# A Helical Minibinder Against MxaH

The binder covers a largely helical surface of MxaH, a protein from Phyllobacteriaceae, where methionine and aromatic side chains lie among charged and polar ones, bordered by loops. The starting design, 66 residues long, lays two helices against this surface.

Target sequence: MCMILAARLQLAFTLALTLTLAACEEEPESEEALRPAVQANEGRTISQKRWLDLNEPTTPELWLASREAGTDLAPSAPDVEAFRDLLARAERRYTETPRMIANRAVQLEEMLADRGIDENARQVIKGLTEAGADDKGRGFGETAQHYFNARANGASREEGLRLIQRPEGKTLR

Starting binder: QKQEIIEYLEFFLKKMEEWLSRNISAFEEHLKKGGKLTSEQKREYKEYKRSYRYYQWLKKQLKELQ

All structures here are predicted, and every binding outcome is computed from them rather than measured. Each candidate is compared with the parent sequence, the best design up to that point. Substitutions always refer to the binder.

## 1. E44F/Y54R

The predicted effect of E44F/Y54R is strongly unfavorable for binding. In the parent's second helix, Glu44 hydrogen-bonds to target Thr97 and forms a salt bridge with target Arg99, while Tyr54 rests against target Glu142. Phenylalanine can make neither polar bond, but the candidate cannot be placed reliably on the target, and the two substitutions cannot be judged separately.

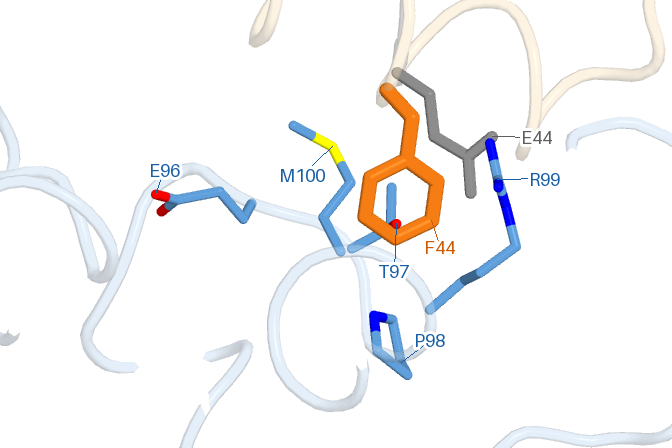
E44F, overlaid on the parent's pose near target Thr97, Arg99 and Met100, with the old side chain gray, the new one orange and target residues blue. These views use one predicted model apiece and draw its polar contacts as dashes; the discussion ignores those that don't recur across predictions.

## 2. A26F/Y54S

Relative to the parent sequence, modelled binding deteriorates sharply with A26F/Y54S. In the first helix, Ala26 grazes target Leu54, and the much larger phenylalanine only brushes target Ala37, Asp53 and Leu54. Serine at binder position 54 retains little of the ring's contact with target Glu142. Packing thus appears to be lost at one site without much return at the other.

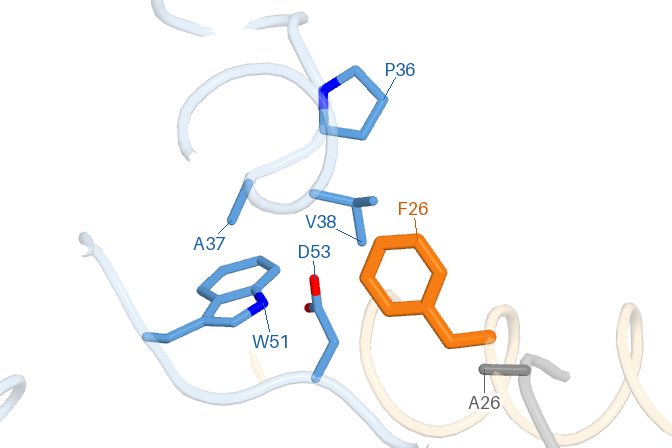
A26F beside target Ala37, Trp51 and Asp53.

## 3. Y54P

For the Y54P variant, the predicted strength of binding shrinks greatly. Position 54 leaves target Glu142 for target Leu19 as the binder shifts, and binder Phe12 loses target Met111. Proline removes the aromatic ring and cannot donate a backbone hydrogen bond, so it may disturb both the packing and the helix.

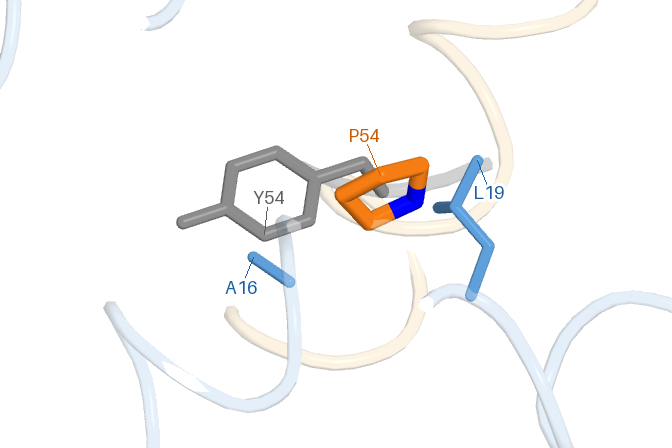
Y54P near target Ala16 and Leu19, with the parent overlaid on the new pose.

## 4. F27E/R50Y

With F27E/R50Y, binding to the target is expected to deteriorate severely. Binder Glu27 keeps the phenylalanine's contact with target Leu54 and adds a salt bridge to target Arg99. Binder Tyr50 lies against target Arg173, giving up the arginine's salt bridge with target Glu142. Either the lost charge pair or an acid beside a leucine could be costly. The starting design remains the parent.

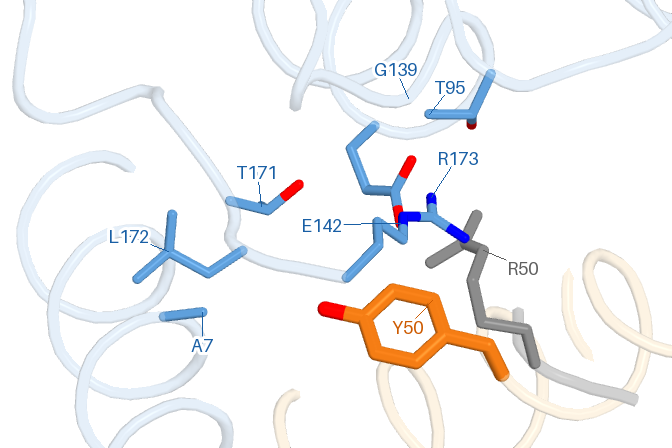
R50Y among target Thr95, Glu142 and Arg173.

## 5. R22K

For predicted binding, R22K is beneficial. In the first helix, Arg22 lies against target Pro36, whereas lysine keeps the positive charge but merely grazes target Ala37. The binder adopts a different pose, and the local contacts do not explain the gain. This candidate becomes the parent sequence.

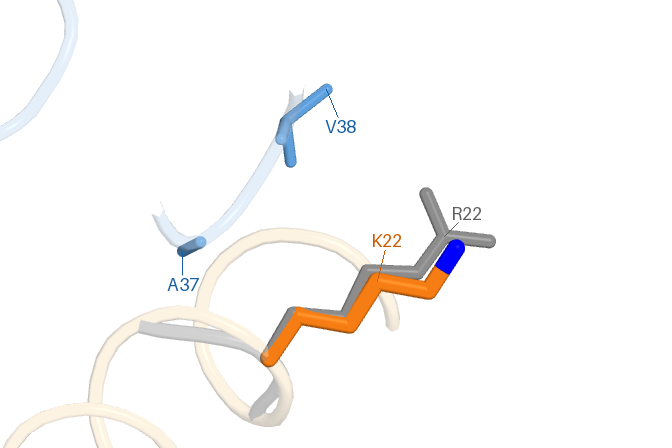
R22K near target Ala37 and Val38, with the parent overlaid on the new pose.

## 6. F11W/E47S

The computed effect of F11W/E47S is strongly unfavorable. Binder Phe11 has no consistent partner, while tryptophan reaches target Arg115 and Phe148 in a different pose. Binder Glu47 hydrogen-bonds to target Thr95 and packs against target Glu96 and Met100; serine only skims the methionine. The glutamate's reach may be worth its unfavorable proximity to Glu96, although this pair cannot establish that.

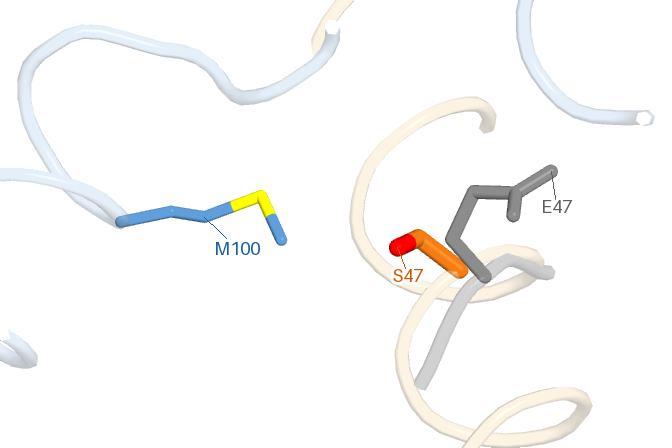
E47S near target Met100, with the parent overlaid on the new pose.

## 7. K22Y

Relative to the parent sequence, predicted binding deteriorates with K22Y. Where lysine hardly meets the target, tyrosine hydrogen-bonds to target Asp53. The binder shifts, however: its Tyr8 loses a hydrogen bond to target Asp114, and its Leu9 leaves target Phe148. In this background, those losses seem to outweigh the new contacts.

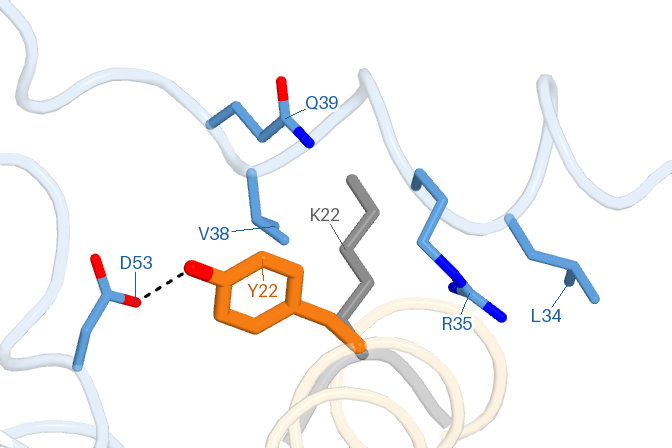
K22Y near target Val38, Gln39 and Asp53, with the parent overlaid on the new pose.

## 8. F12Y/N23F

For the F12Y/N23F variant, the modelled strength of binding grows. Binder Phe12 contacts target Gln107 and Met111; tyrosine keeps the methionine, adds target Arg115 and Phe148, and hydrogen-bonds to target Asp114. Position 23 moves from target Ala37 and Leu54 to target Trp51, Asp53 and Asn103. Between them, binder Trp19 gains target Asn103, Arg104 and Gln107. A continuous aromatic face plausibly explains the gain, though neither substitution is isolated. Both are carried forward.

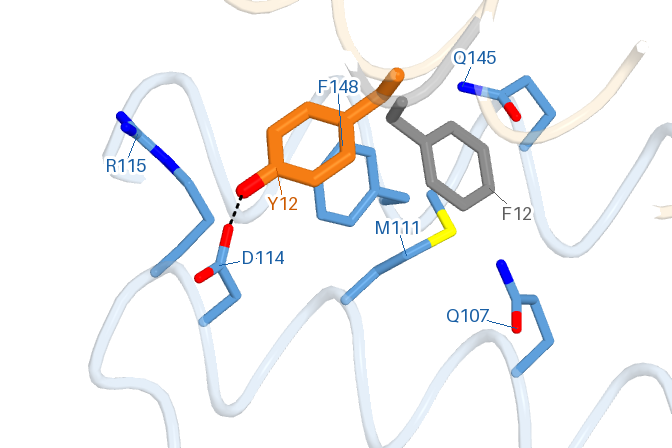
F12Y among target Met111, Asp114, Arg115 and Phe148.

## 9. A26Q/Y54F

With A26Q/Y54F, binding to the target is predicted to improve. Binder Gln26 reaches further than alanine, resting on target Asp53 and hydrogen-bonding to the backbone of target Leu54. Binder Phe54 preserves the tyrosine's packing against target Glu142 and Gln145, suggesting that the hydroxyl is dispensable. The new backbone bond is an appealing explanation, but the credit belongs to the pair, and both enter the parent sequence.

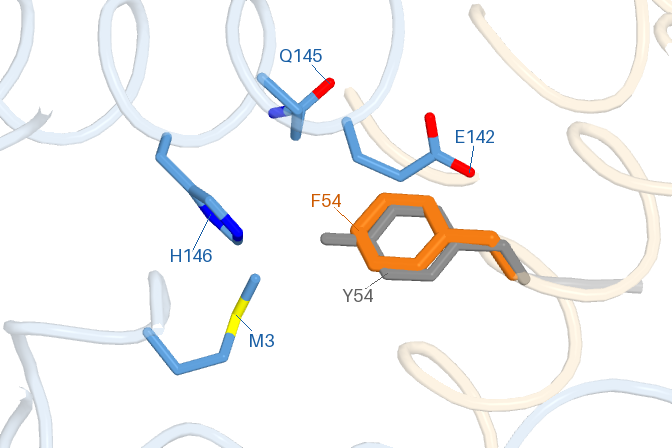
Y54F beside target Glu142, Gln145 and His146, with the parent overlaid on the new pose.

## 10. L9A/W19F

For modelled binding, L9A/W19F is detrimental. Alanine at binder position 9 loses the leucine's contact with target Asn149. Binder Phe19 meets the same target residues as tryptophan (Trp51, Asn103, Arg104 and Gln107), but with a smaller ring. Across the interface, binder Tyr48 loses its hydrogen bond to target Asn103, and binder Arg50 its salt bridge to target Glu96. The parent is retained.

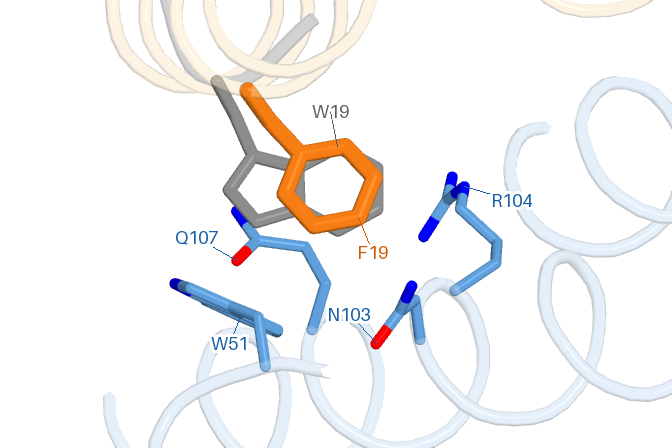
W19F among target Trp51, Asn103, Arg104 and Gln107.

## 11. K2F

The predicted effect of K2F is essentially neutral. Neither lysine nor phenylalanine makes a lasting target contact from this position at the start of the first helix. A hydrophobic ring presumably offers little without a surface to cover, and Lys2 stays.

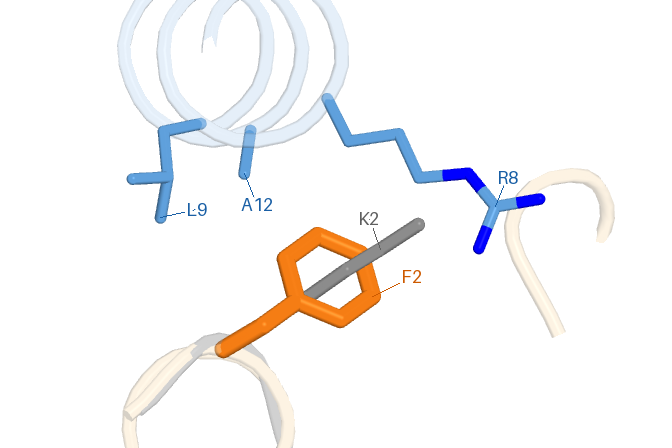
K2F with target Arg8, Leu9 and Ala12, the parent overlaid on the new pose.

## 12. I5A/F11W

Relative to the parent sequence, computed binding deteriorates with I5A/F11W. Binder position 5 touches the target only lightly with either side chain. Binder Phe11 just reaches target Asp114, whereas tryptophan packs against target Met111, Arg115 and Phe148. Binder Tyr12 then loses Arg115 and its hydrogen bond to Asp114, which suggests that the neighboring rings compete for one site.

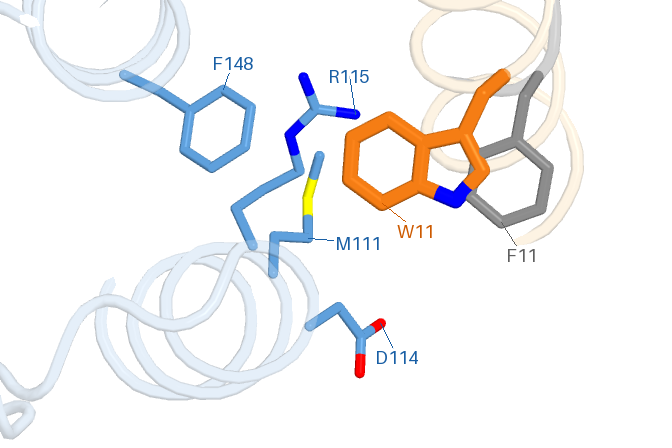
F11W near target Met111, Arg115 and Phe148, with the parent overlaid on the new pose.

## 13. F11W

For F11W alone, the predicted strength of binding shrinks. Tryptophan again occupies the target patch around Met111, Arg115 and Phe148, and binder Tyr12 again gives up target Asp114 and Arg115, meeting target Gln145 instead. Binder Arg43 also loses its salt bridge to target Glu91. The larger ring is sufficient to cause a decline, probably by displacing better interactions.

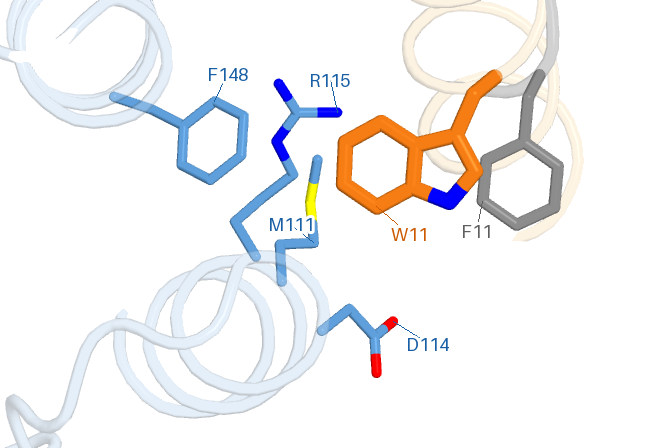
F11W among target Met111, Asp114, Arg115 and Phe148, with the parent overlaid on the new pose.

## 14. F11W/K22Y

With F11W/K22Y, binding to the target is expected to remain about the same. Binder Trp11 displaces Tyr12 as before. Binder Lys22 has no regular partner, but tyrosine packs against target Ala40, Trp51 and Asp53 and hydrogen-bonds to the aspartate. Comparison with F11W alone implies that Tyr22 offsets the loss. Since K22Y lowers predicted binding in candidate 7, its value seems to depend on the surrounding sequence. Neither substitution is adopted.

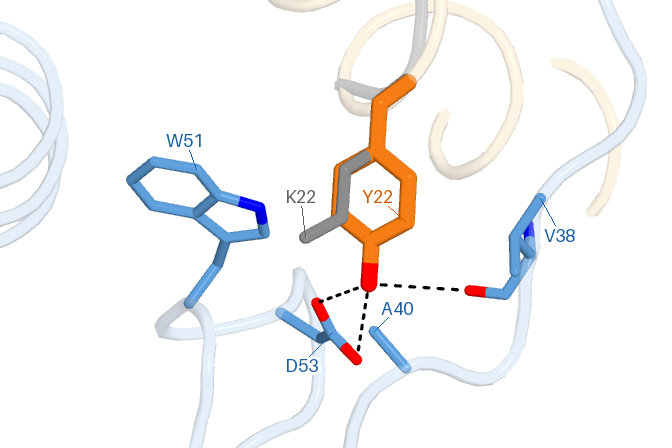
K22Y beside target Ala40, Trp51 and Asp53, with the parent overlaid on the new pose.

## 15. M16Q

For predicted binding, M16Q is detrimental. Binder Met16 lies against target Arg104, Gln107 and Met111. Glutamine trades this packing for hydrogen bonds to target Arg104 and Gln145, and binder Tyr12 loses its bond to target Asp114. Though lined with polar groups, the site appears to prefer a flexible nonpolar chain, perhaps because the new bonds do not repay the cost of removing water from an amide.

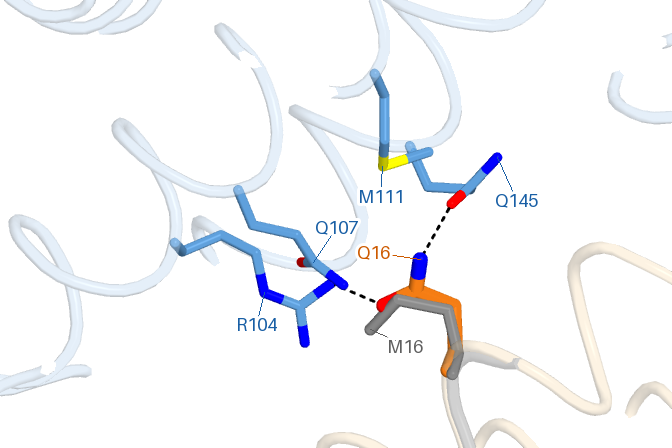
M16Q among target Arg104, Gln107, Met111 and Gln145, with the parent overlaid on the new pose.

## 16. W19F

The modelled effect of W19F alone is unfavorable. Phenylalanine retains target Trp51, Asn103, Arg104 and Gln107 as partners, so the identity of the contacts does not account for the decline. Tryptophan's broader ring probably fills the space more completely. The result also shows that candidate 10 could decline without any contribution from L9A.

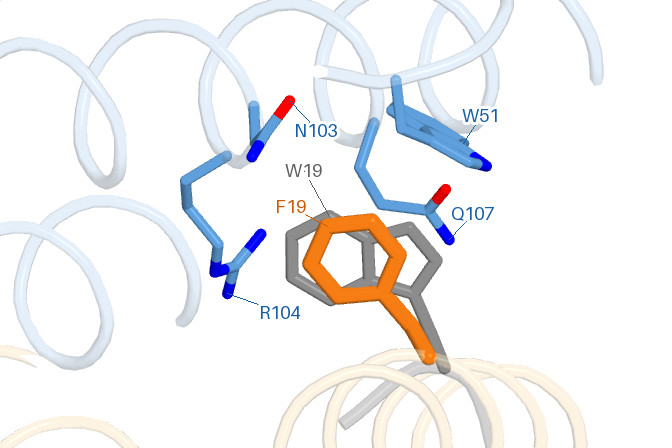
W19F between target Trp51, Asn103, Arg104 and Gln107.

## 17. F27Y

Relative to the parent sequence, predicted binding is little changed by F27Y. Both rings rest on target Leu54, and the added hydroxyl finds no hydrogen-bonding partner on the target. The shared ring seems to supply the contact, and the parent keeps Phe27.

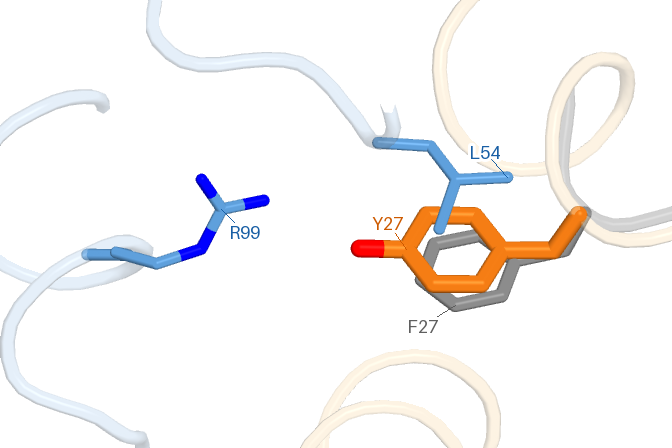
F27Y near target Leu54 and Arg99, with the parent overlaid on the new pose.

## 18. M16Q/W19F

For the M16Q/W19F variant, the computed strength of binding shrinks. Binder Gln16 hydrogen-bonds to target Arg104 and Gln107 in place of the methionine's packing, while binder Phe19 keeps the tryptophan's partners. Binder Tyr12 again loses target Asp114 and Arg115. Each substitution is unfavorable alone, and neither rescues the other.

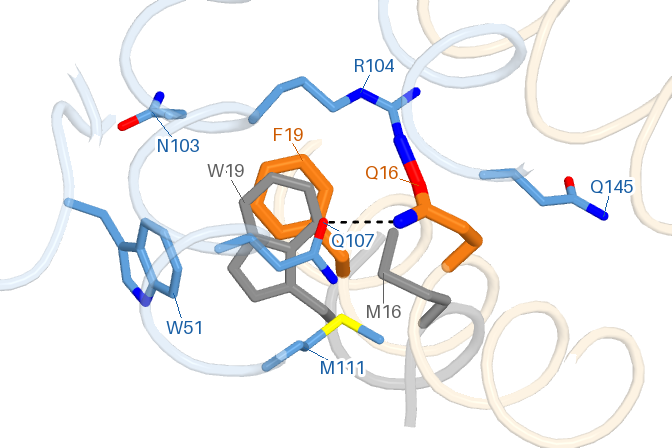
M16Q/W19F among target Trp51, Asn103, Arg104, Gln107 and Met111.

## The final design and the target's preferences

The best design is candidate 9, which carries F12Y/R22K/N23F/A26Q/Y54F. Its interface is modelled with confidence, and its predicted binding is far better than that of the starting design.

Final binder: QKQEIIEYLEFYLKKMEEWLSKFISQFEEHLKKGGKLTSEQKREYKEYKRSYRFYQWLKKQLKELQ

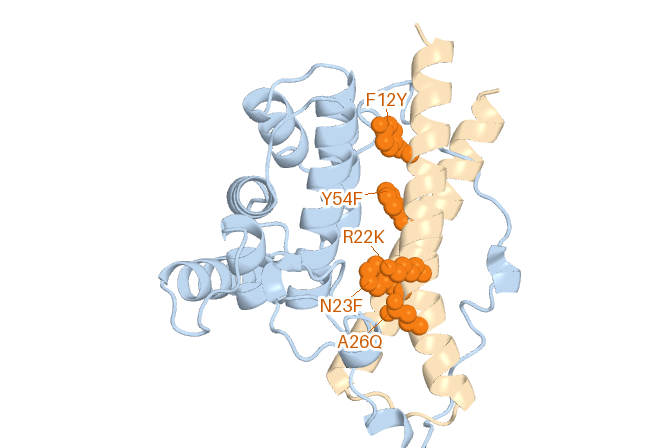
The final complex, with the target pale blue, the binder pale orange and side chains that differ from the start as orange spheres.

On the binder's first helix, the predictions favor a mostly aromatic and nonpolar face. Met16 and Trp19 have the most direct support, covering target Arg104 and Gln107 between target Met111 and Trp51. Tyr12 combines packing with a hydrogen bond to target Asp114, Phe23 meets target Trp51, and Gln26 reaches the backbone of target Leu54, though each of these three is introduced as part of a pair. Position 27 accepts phenylalanine or tyrosine.

On the second helix, the favored design uses long charged side chains: Arg43 pairs with target Glu91, Glu44 with target Arg99, and Arg50 with target Glu96 and Glu142, while Glu47 hydrogen-bonds to target Thr95. None is tested alone. Binder position 54 appears to need a ring against target Glu142 and Gln145.

The predictions argue against proline at binder position 54, glutamine at 16, a smaller ring at 19 and uncompensated tryptophan at 11. Position 22 depends on context. Throughout, they favor a new contact only when it is worth more than the interactions it displaces.